# Side-chain replacements in a minibinder against a mite fatty acid-binding protein

The target is a fatty acid-binding protein from mites (Acariformes). Its site combines a largely hydrophobic helical patch with a nearby loop and the adjoining strand.

Target sequence: MVQFEGKYQLESSENFDEFLKELGVGFILRNLAKTTKPTIEVVKDGDYWVIKTHTSLKTTEIRFKIDEEFDESRMDGKTVKTVVVMDGDNTMVQTQKGDKEVKIIREFSETHLKTTCIVGEITSVRVYKRSV

The binder is an 83-residue minibinder that meets this site with its second and third helices.

Starting sequence: DLIAIRDIEEIIQDLKDLLAEVKPSQKDLRELLEEEIEFFKNLKEMIKNEKDPQKKRDLIEDVFEFRKIFPEIYQQLRRMVNQ

Structure prediction before any mutation:
């Protein structure tokens, strides 16, 4: 039984600039993404999951129920229909249904959160270490 | 071109004003502001020196879009300075 709730600090990041570029994120915002190290906070609030991304500049969040479509505001200024589904006991699969489909696969373990971001041919992997 | 350059110069000045107020104990914030000031100085030069019209237009458009959200970023930086 893996606990999803907790706080996670970025430990490694691969290919995230290319992922953002494929989404159309501009050069300035991509630079800001490189210079800020996020902390992820996962909380269960009744039937809702809340995933918060904390950086030195801002905190953003998504709030959702599993299997229920919601409107997600993205870094590129677009709002997309999104659904999060469970895959097995330890994995949340987020699908953003915009002009390009984006998958964000979050694999939780007792020690880490592995986030795989996929758009088109681009895959980015970011690994976070659980701090609490 | 000239509008984007002016916008970058204004962003740089706002960041410099914040940097001047950073306390000695706020080393990480000082480094962040210094890095961002340098980034915008380099961006200004990139726009001036870019010979490919499409790449230049893309950079200028990016400045325009960033200008729309910079006030929010500035206020967040201001709050951090005031801590």
């Amino acid at each position: 039984m893996v606990q999803f709730e907790g706080k996670y600090q970025l430990e490694s990041s691969e290919n995230f600039d290319e992922f953002l570029k494929e989404l159309g994120v501009g050069f300035i915002l991509r630079n800001l993404a490189k210079t800020t190290k996020p902390t992820i906070e996962v909380v269960k609030d009744g039937d809702y999951w809340v995933i918060k991304t904390h950086t030195s500049l801002k905190t953003t969040e998504i709030r959702f129920k599993i299997d229920e479509e919601f409107d997600e505001s993205r870094m590129d200024g677009k709002t997309v229909k999104t659904v999060v589904v469970m895959d097995g006991d330890n994995t949340m699969v987020q699908t953003q249904k915009g002009d390009k489909e984006v998958k964000i696969i979050r694999e939780f373990s007792e020690t880490h959160l592995k986030t795989t971001c996929i758009v088109g041919e681009i895959t980015s992997v970011r690994v976070y270490k659980r701090s609490v | 071109d000239l509008i984007a350059i002016r916008d970058i110069e204004e962003i740089i000045q706002d960041l410099k004003d914040l940097l001047a107020e950073v306390k000695p104990s706020q080393k990480d914030l000082r480094e962040l502001l210094e890095e961002e000031i340098e980034f915008f100085k380099n961006l200004k030069e990139m726009i001036k020196n870019e010979k490919d019209p499409q790449k230049k237009r893309d950079l200028i458009e990016d400045v325009f879009e960033f200008r729309k959200i910079f006030p929010e970023i500035y206020q967040q930086l201001r709050r951090m300075v005031n801590q």

All structures and binding outcomes here are computed predictions, and none has been checked by experiment. Each candidate is compared with the parent sequence, the best design at that point. Residues belong to the binder unless identified as the target's.

## The helical patch and its rim

The first candidate changes Leu43 to Asn and Asp62 to Ala. Leu43 rests against target Phe27 and Ile28, while Asp62 contacts target Gly26 through Ile28 and hydrogen-bonds to the backbone of target Phe27 and Ile28. The result is a large predicted loss, with no reliable binding pose. Removing a hydrophobic contact, a backbone anchor or both could account for it.

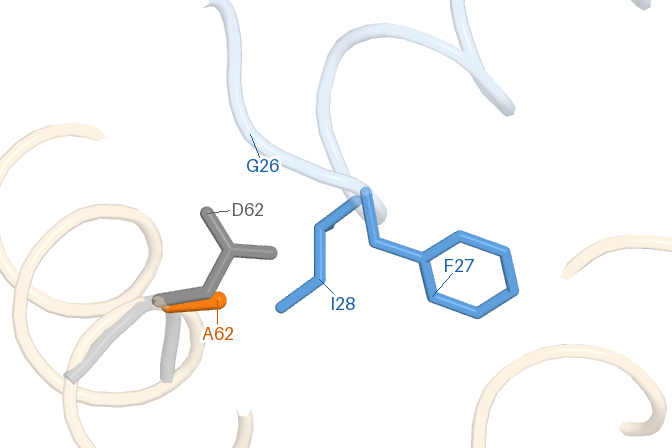
Asp62 to Ala is overlaid on the parent pose, with the old side chain gray, the new one orange, and target Gly26, Phe27 and Ile28 blue. Throughout, dashed lines are the polar contacts of just the one model drawn; only those that persist from model to model count as bonds in the text.

The next candidate combines Glu36 to Met, Phe66 to Leu and Ile69 to Leu. Glu36 hydrogen-bonds to target Asn31 and Thr35 and touches target Leu32. Phe66 covers target Ile28, Leu29 and Leu32, and Ile69 meets target Leu29. This is a far poorer predicted binder, and its placement is uncertain. All the new side chains are hydrophobic, which suggests that shape matters as well.

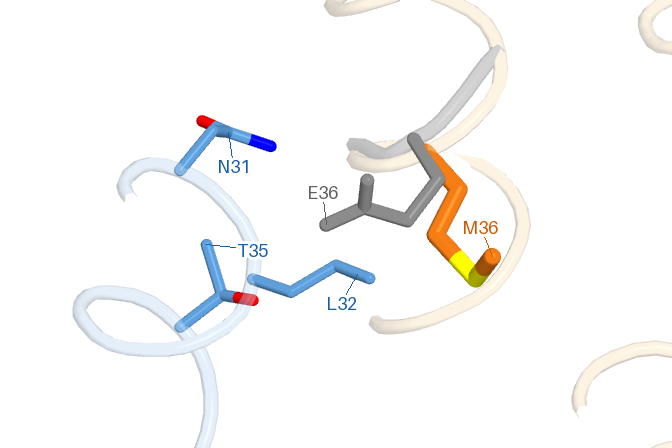
Glu36 to Met is overlaid on the parent pose beside target Asn31, Leu32 and Thr35.

Glu35 to Thr, Glu36 to Lys and Asp62 to Leu remove three acids: one grazing target Thr35, one bonded to target Asn31 and Thr35, and one bonded to the target backbone. The combination is predicted to be very damaging. No dependable complex emerges, possibly because leucine cannot accept the hydrogen bonds that Asp62 does.

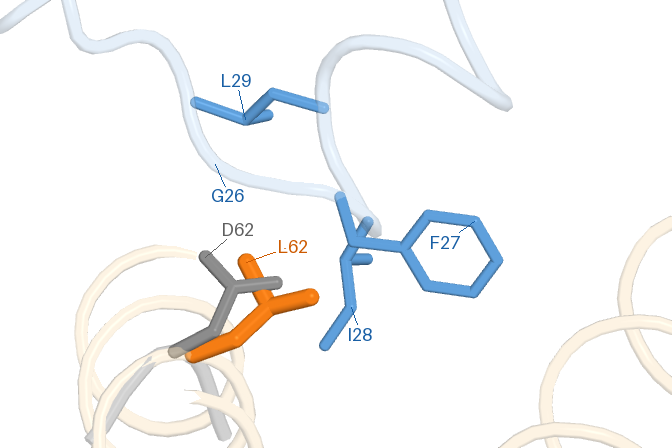
Asp62 to Leu is superimposed on the parent pose near target Gly26 through Leu29.

Another candidate carries Glu21 to Gly, Glu36 to Ile and Met80 to Leu. Glu21 has no stable target contact, Glu36 engages target Asn31, Leu32 and Thr35, and Met80 lies against target Ser56. It comes out far behind in the prediction, without a settled pose. Glycine may destabilize the first helix, although its effect is not isolated.

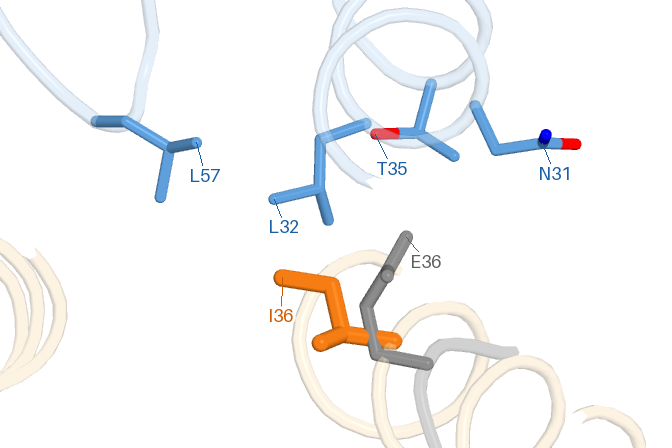
Glu36 to Ile appears with target Asn31, Leu32, Thr35 and Leu57.

Val22 to Ala alters a loop residue away from the interface, and Ile73 to Tyr enlarges one that only brushes target Leu32. The pair is predicted to be tolerated, and the parent sequence is retained. Tyr73 reaches target Ser56 and Leu57, Phe40 gains target Leu32, and Leu59 gains target Phe27. However, Glu36 loses its hydrogen bonds and Gln76 leaves target Leu57, so gains and losses may cancel.

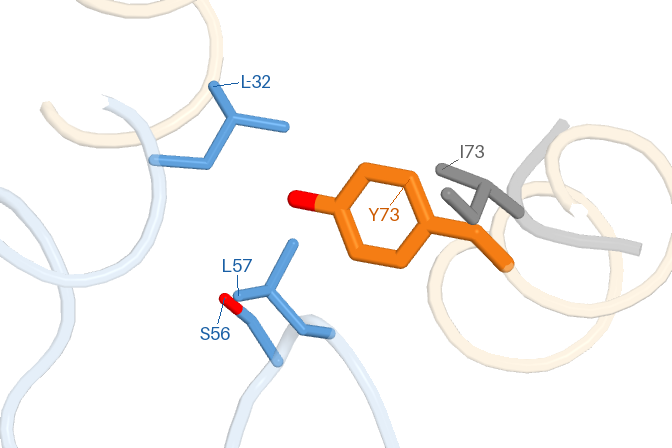
Ile73 to Tyr is shown with target Leu32, Ser56 and Leu57.

Met46 to Leu, Phe66 to Met and Ile69 to Val alter, respectively, a contact with target Phe27, the ring over target Ile28, Leu29 and Leu32, and a contact with target Leu29. The candidate is expected to be a much weaker binder. Its pose is unresolved, but smaller side chains at positions 66 and 69 plausibly leave the patch poorly covered.

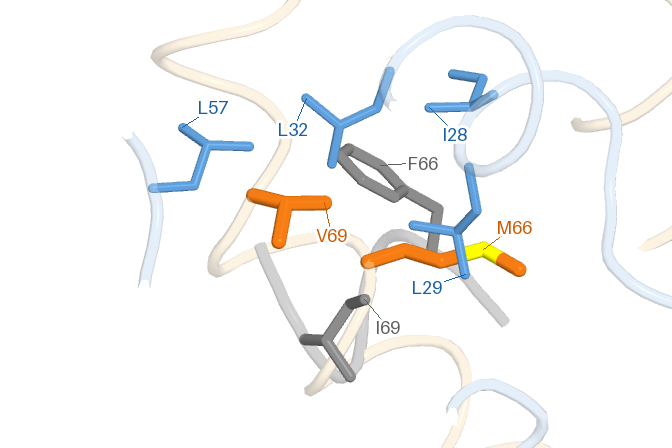
Phe66 to Met and Ile69 to Val appear with target Ile28, Leu29, Leu32 and Leu57.

Glu38 to Gln and Tyr74 to His affect residues with no persistent target contact. The prediction is essentially unchanged, and neither replacement is kept. The new side chains also stay off the target, which probably explains their neutrality.

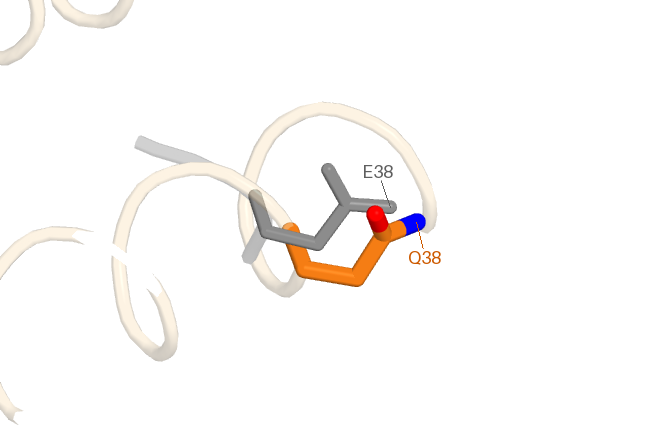
Glu38 to Gln is shown with no target residue near enough to draw.

Phe39 to Leu is tested with Ile69 to Arg and Leu77 to Val. Phe39 spans target Phe27, Ile28 and Asn31, while Ile69 and Leu77 meet target Leu29 and Leu57, respectively. A large predicted loss follows, and the binder cannot be placed reliably. Reduced hydrophobic bulk and a charge beside target Leu29 are both plausible causes.

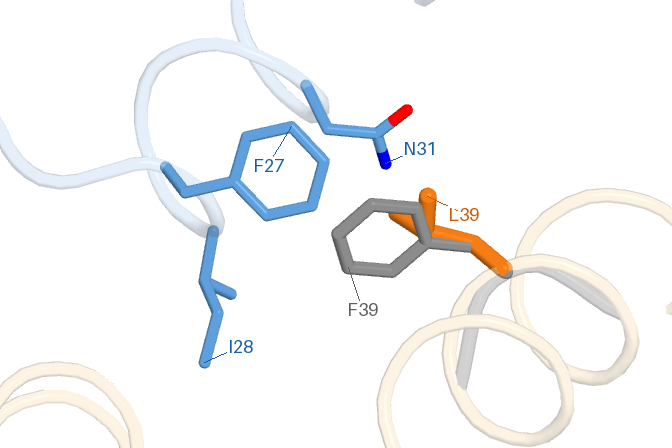
Phe39 to Leu is overlaid on the parent pose beside target Phe27, Ile28 and Asn31.

## Backbone contacts at either end of the site

Leu59 to Val shortens a residue that skims target Phe27, and Met80 to Asn replaces the contact with target Ser56. The candidate comes out level in the prediction and is not carried forward. Val59 has no lasting target contact, while Asn80 hydrogen-bonds to the backbone of target Ser56. At this edge, a polar bond may substitute for packing.

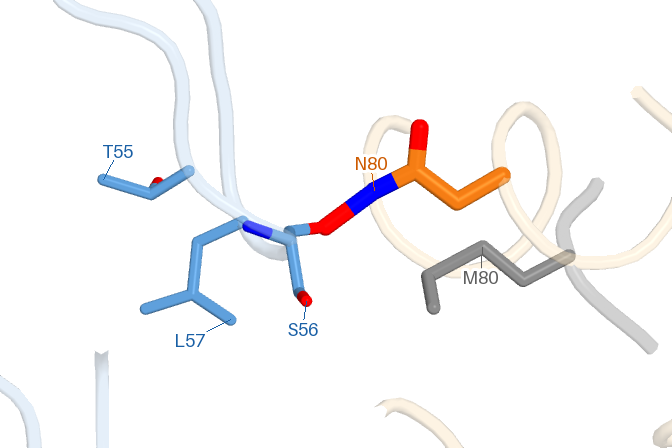
Met80 to Asn is shown with target Thr55, Ser56 and Leu57.

Glu36 to Ser, Asp62 to Tyr and Ile69 to Ala replace the acids bonded to the target helix and a side chain touching target Leu29. Together they give a much poorer predicted binder with no trustworthy pose. Tyrosine probably fits badly where aspartate meets the backbone, and alanine may leave a gap.

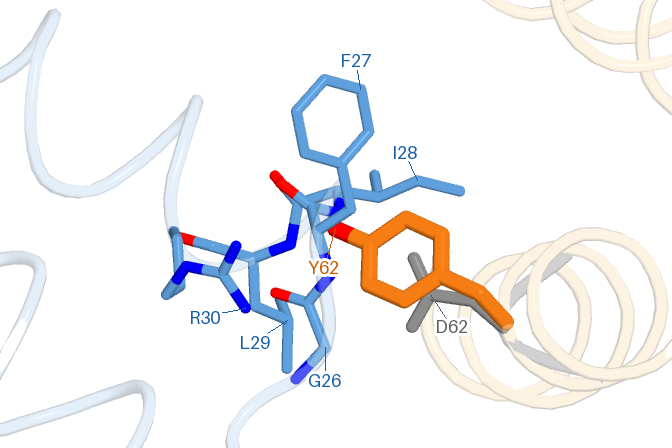
Asp62 to Tyr is superimposed on the parent pose near target Gly26 through Arg30.

The next set is Glu35 to Thr, Gln76 to Asn and Met80 to Leu. Glu35 grazes target Thr35, Gln76 rests on target Leu57, and Met80 rests on target Ser56. The set is predicted to be advantageous, and all three replacements enter the parent sequence. Positions 35 and 80 keep their contacts, while Asn76 both packs against target Leu57 and hydrogen-bonds to its backbone. The shorter amide seems better positioned for this loop, although the gain cannot be assigned to it alone.

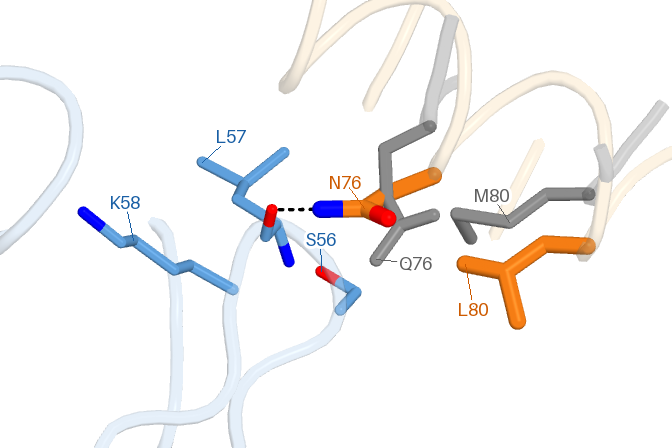
Gln76 to Asn and Met80 to Leu appear with target Ser56, Leu57 and Lys58.

## Across the hydrophobic face

Leu2 to Ala, away from the interface, is paired with Ile73 to Tyr, where isoleucine now contacts target Leu57. This candidate comes out behind in the prediction. Tyr73 touches target Leu32 and Leu57, binder Leu32 gains target Thr35, and Leu59 gains target Phe27. Meanwhile, Glu36 loses its hydrogen bonds and Asn76 stops packing against target Leu57. The larger ring may disturb the fit of Asn76 at the loop.

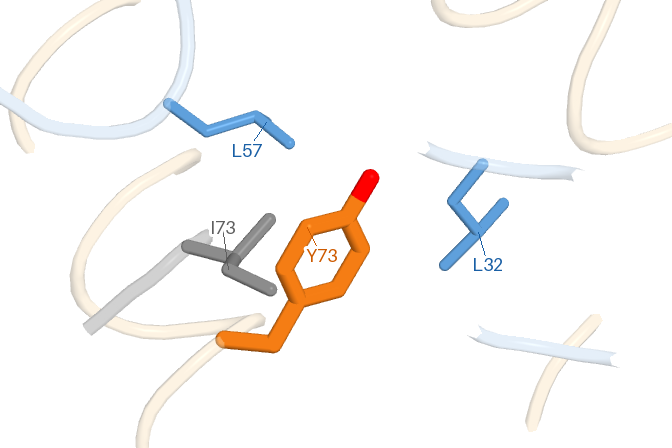
Ile73 to Tyr is drawn beside target Leu32 and Leu57.

Leu59 to Tyr, Asp62 to Trp and Leu77 to Met change a marginal contact with target Phe27, the anchor to the backbone of target Phe27 and Ile28, and a contact with target Leu57. The predicted loss is large, and no convincing pose remains. Every candidate lacking Asp62 fares this way, which suggests a need for its small carboxylate, though each also carries other replacements.

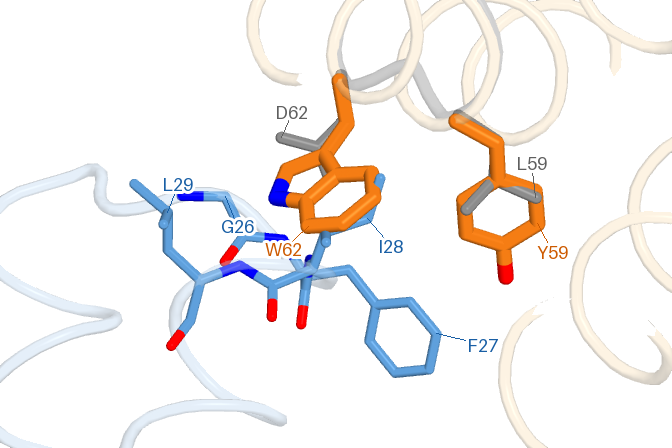
Asp62 to Trp and Leu59 to Tyr are overlaid on the parent pose near target Gly26 through Leu29.

In the binder's second helix, Leu32 to Thr accompanies Phe39 to Pro. The leucine lightly touches target Thr35 and Ser56, and the phenylalanine covers target Phe27, Ile28 and Asn31. This candidate is expected to be a far weaker binder. Pro39 retains only target Asn31, and Thr32 just grazes target Ser56. Glu36 shifts its hydrogen bonding to target Ser56, and Asn76 loses its backbone bond. Proline probably distorts the helix as well as removing aromatic packing, which new contacts from binder Thr35 and Phe40 do not appear to offset.

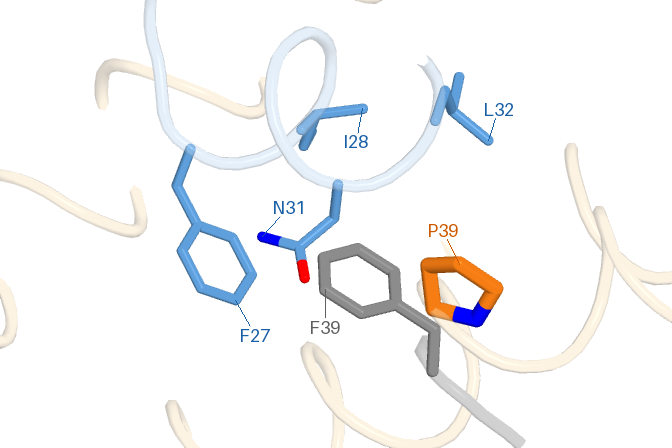
Phe39 to Pro is shown with target Phe27, Ile28, Asn31 and Leu32.

Met46 to Phe adds a ring at a contact with target Phe27, while Phe66 to Ala removes the ring over target Ile28, Leu29 and Leu32. The exchange is predicted to be highly damaging. Phe46 makes no stable contact, and Ala66 reaches only target Ile28. Val63 gains that same residue, but Asp62 loses its bond to it. The likely cost is a hollow in the central packing, perhaps compounded by poorer coverage of target Phe27.

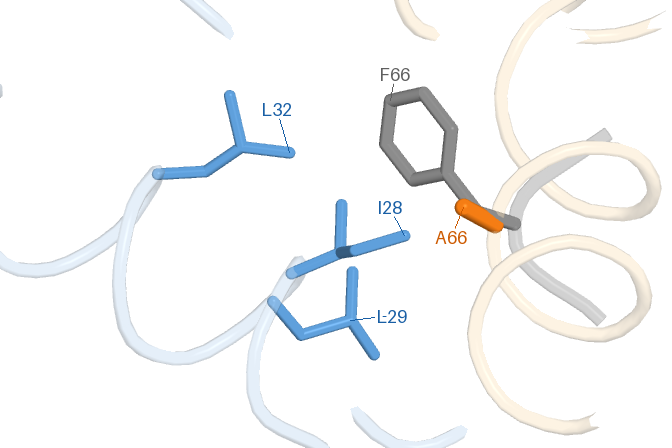
Phe66 to Ala appears with target Ile28, Leu29 and Leu32.

Phe66 to Tyr adds a hydroxyl to that central ring, and Glu72 to Asp shortens a side chain lying against target Lys58. The outcome is a poorer predicted binder. Tyr66 keeps the same partners, but Asp72 no longer reaches the target. Phe39 and Phe40 gain target Leu32, and Asn76 bonds to the backbone of target Ser56, while Glu36 loses its hydrogen bonds and Leu77 leaves target Leu57. Either a hydroxyl in nonpolar surroundings or the withdrawal of an acid from the lysine could be responsible.

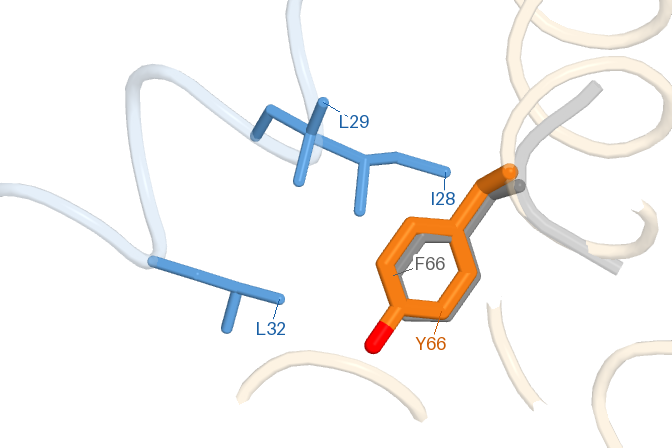
Phe66 to Tyr is drawn with target Ile28, Leu29 and Leu32.

## Between the target helix and loop

Val22 to Ala is combined with Glu36 to Ile. Val22 lies off the interface, whereas Glu36 hydrogen-bonds to target Asn31 and Thr35 and touches target Leu32. The candidate comes out ahead in the prediction, and both replacements join the parent sequence. Ala22 remains away from the target, and Ile36 packs against target Leu32 without the hydrogen bonds. Binder Leu32, Leu59 and Val63 gain packing with target Thr35, Phe27 and Ile28, respectively.

Closer hydrophobic contact thus appears to outweigh the lost polar bonds. Because Ile36 and Leu80 now coexist in an improved design, Glu21 to Gly becomes the likeliest cause of their earlier predicted loss, though the surrounding sequence also differs.

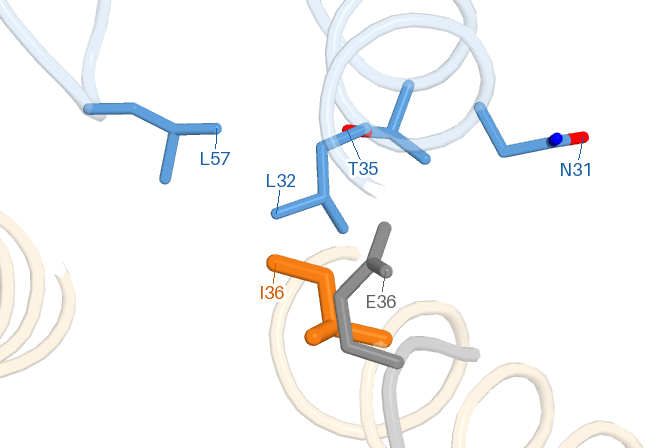
Glu36 to Ile is shown beside target Asn31, Leu32, Thr35 and Leu57.

Ile12 to Val and Glu45 to Gln, both outside the interface, accompany Ile73 to Tyr at the contact with target Leu57. This candidate is expected to be a weaker binder. Val12 and Gln45 stay clear of the target, and Tyr73 touches target Leu32 and Leu57. Glu72, Asn76 and Leu80 lose their packing against target Lys58, Leu57 and Ser56, respectively, again suggesting that tyrosine holds its neighbors off the loop.

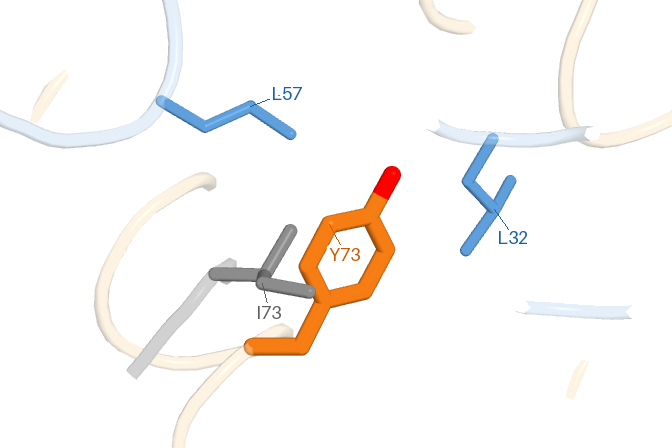
Ile73 to Tyr appears with target Leu32 and Leu57.

## The whole interface

The best design carries Val22 to Ala, Glu35 to Thr, Glu36 to Ile, Gln76 to Asn and Met80 to Leu. It is a far better predicted binder than the starting design, and its interface is modelled with confidence.

Final sequence: DLIAIRDIEEIIQDLKDLLAEAKPSQKDLRELLETIIEFFKNLKEMIKNEKDPQKKRDLIEDVFEFRKIFPEIYQNLRRLVNQ

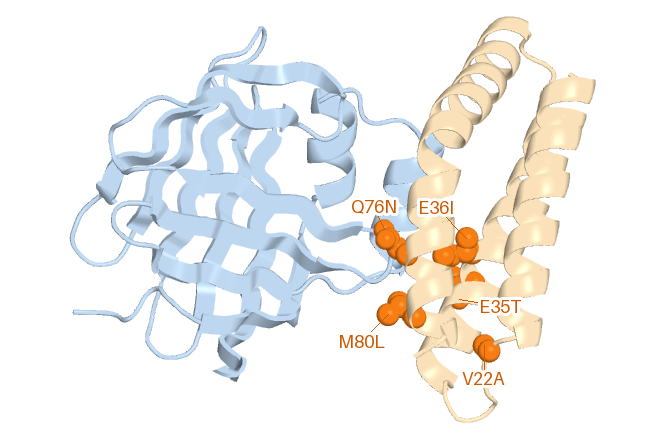
The final complex shows the target in pale blue and the binder in pale orange, with side chains that differ from the start as orange spheres.

The predictions favor a closely fitted hydrophobic surface over target Phe27, Ile28, Leu29 and Leu32. Phenylalanines at binder positions 39 and 66 form its center, supported by Ile36, Phe40, Leu43, Met46, Leu59, Val63 and Ile69. Asp62 adds a compact hydrogen-bond acceptor for the backbone at the start of the target helix.

Along target Ser56, Leu57 and Lys58, the favored arrangement is a long acid at binder position 72, aliphatic residues at 73 and 77, and a short, backbone-bonding amide at 76. Position 80 ends as leucine but appears more permissive.

The predictions argue against replacing Asp62, shrinking the central rings or making the core contacts polar. They also disfavor proline or glycine within the helices, and tyrosine at 73 once Asn76 and Leu80 are present. Since every candidate combines replacements, these preferences for individual positions remain inferences.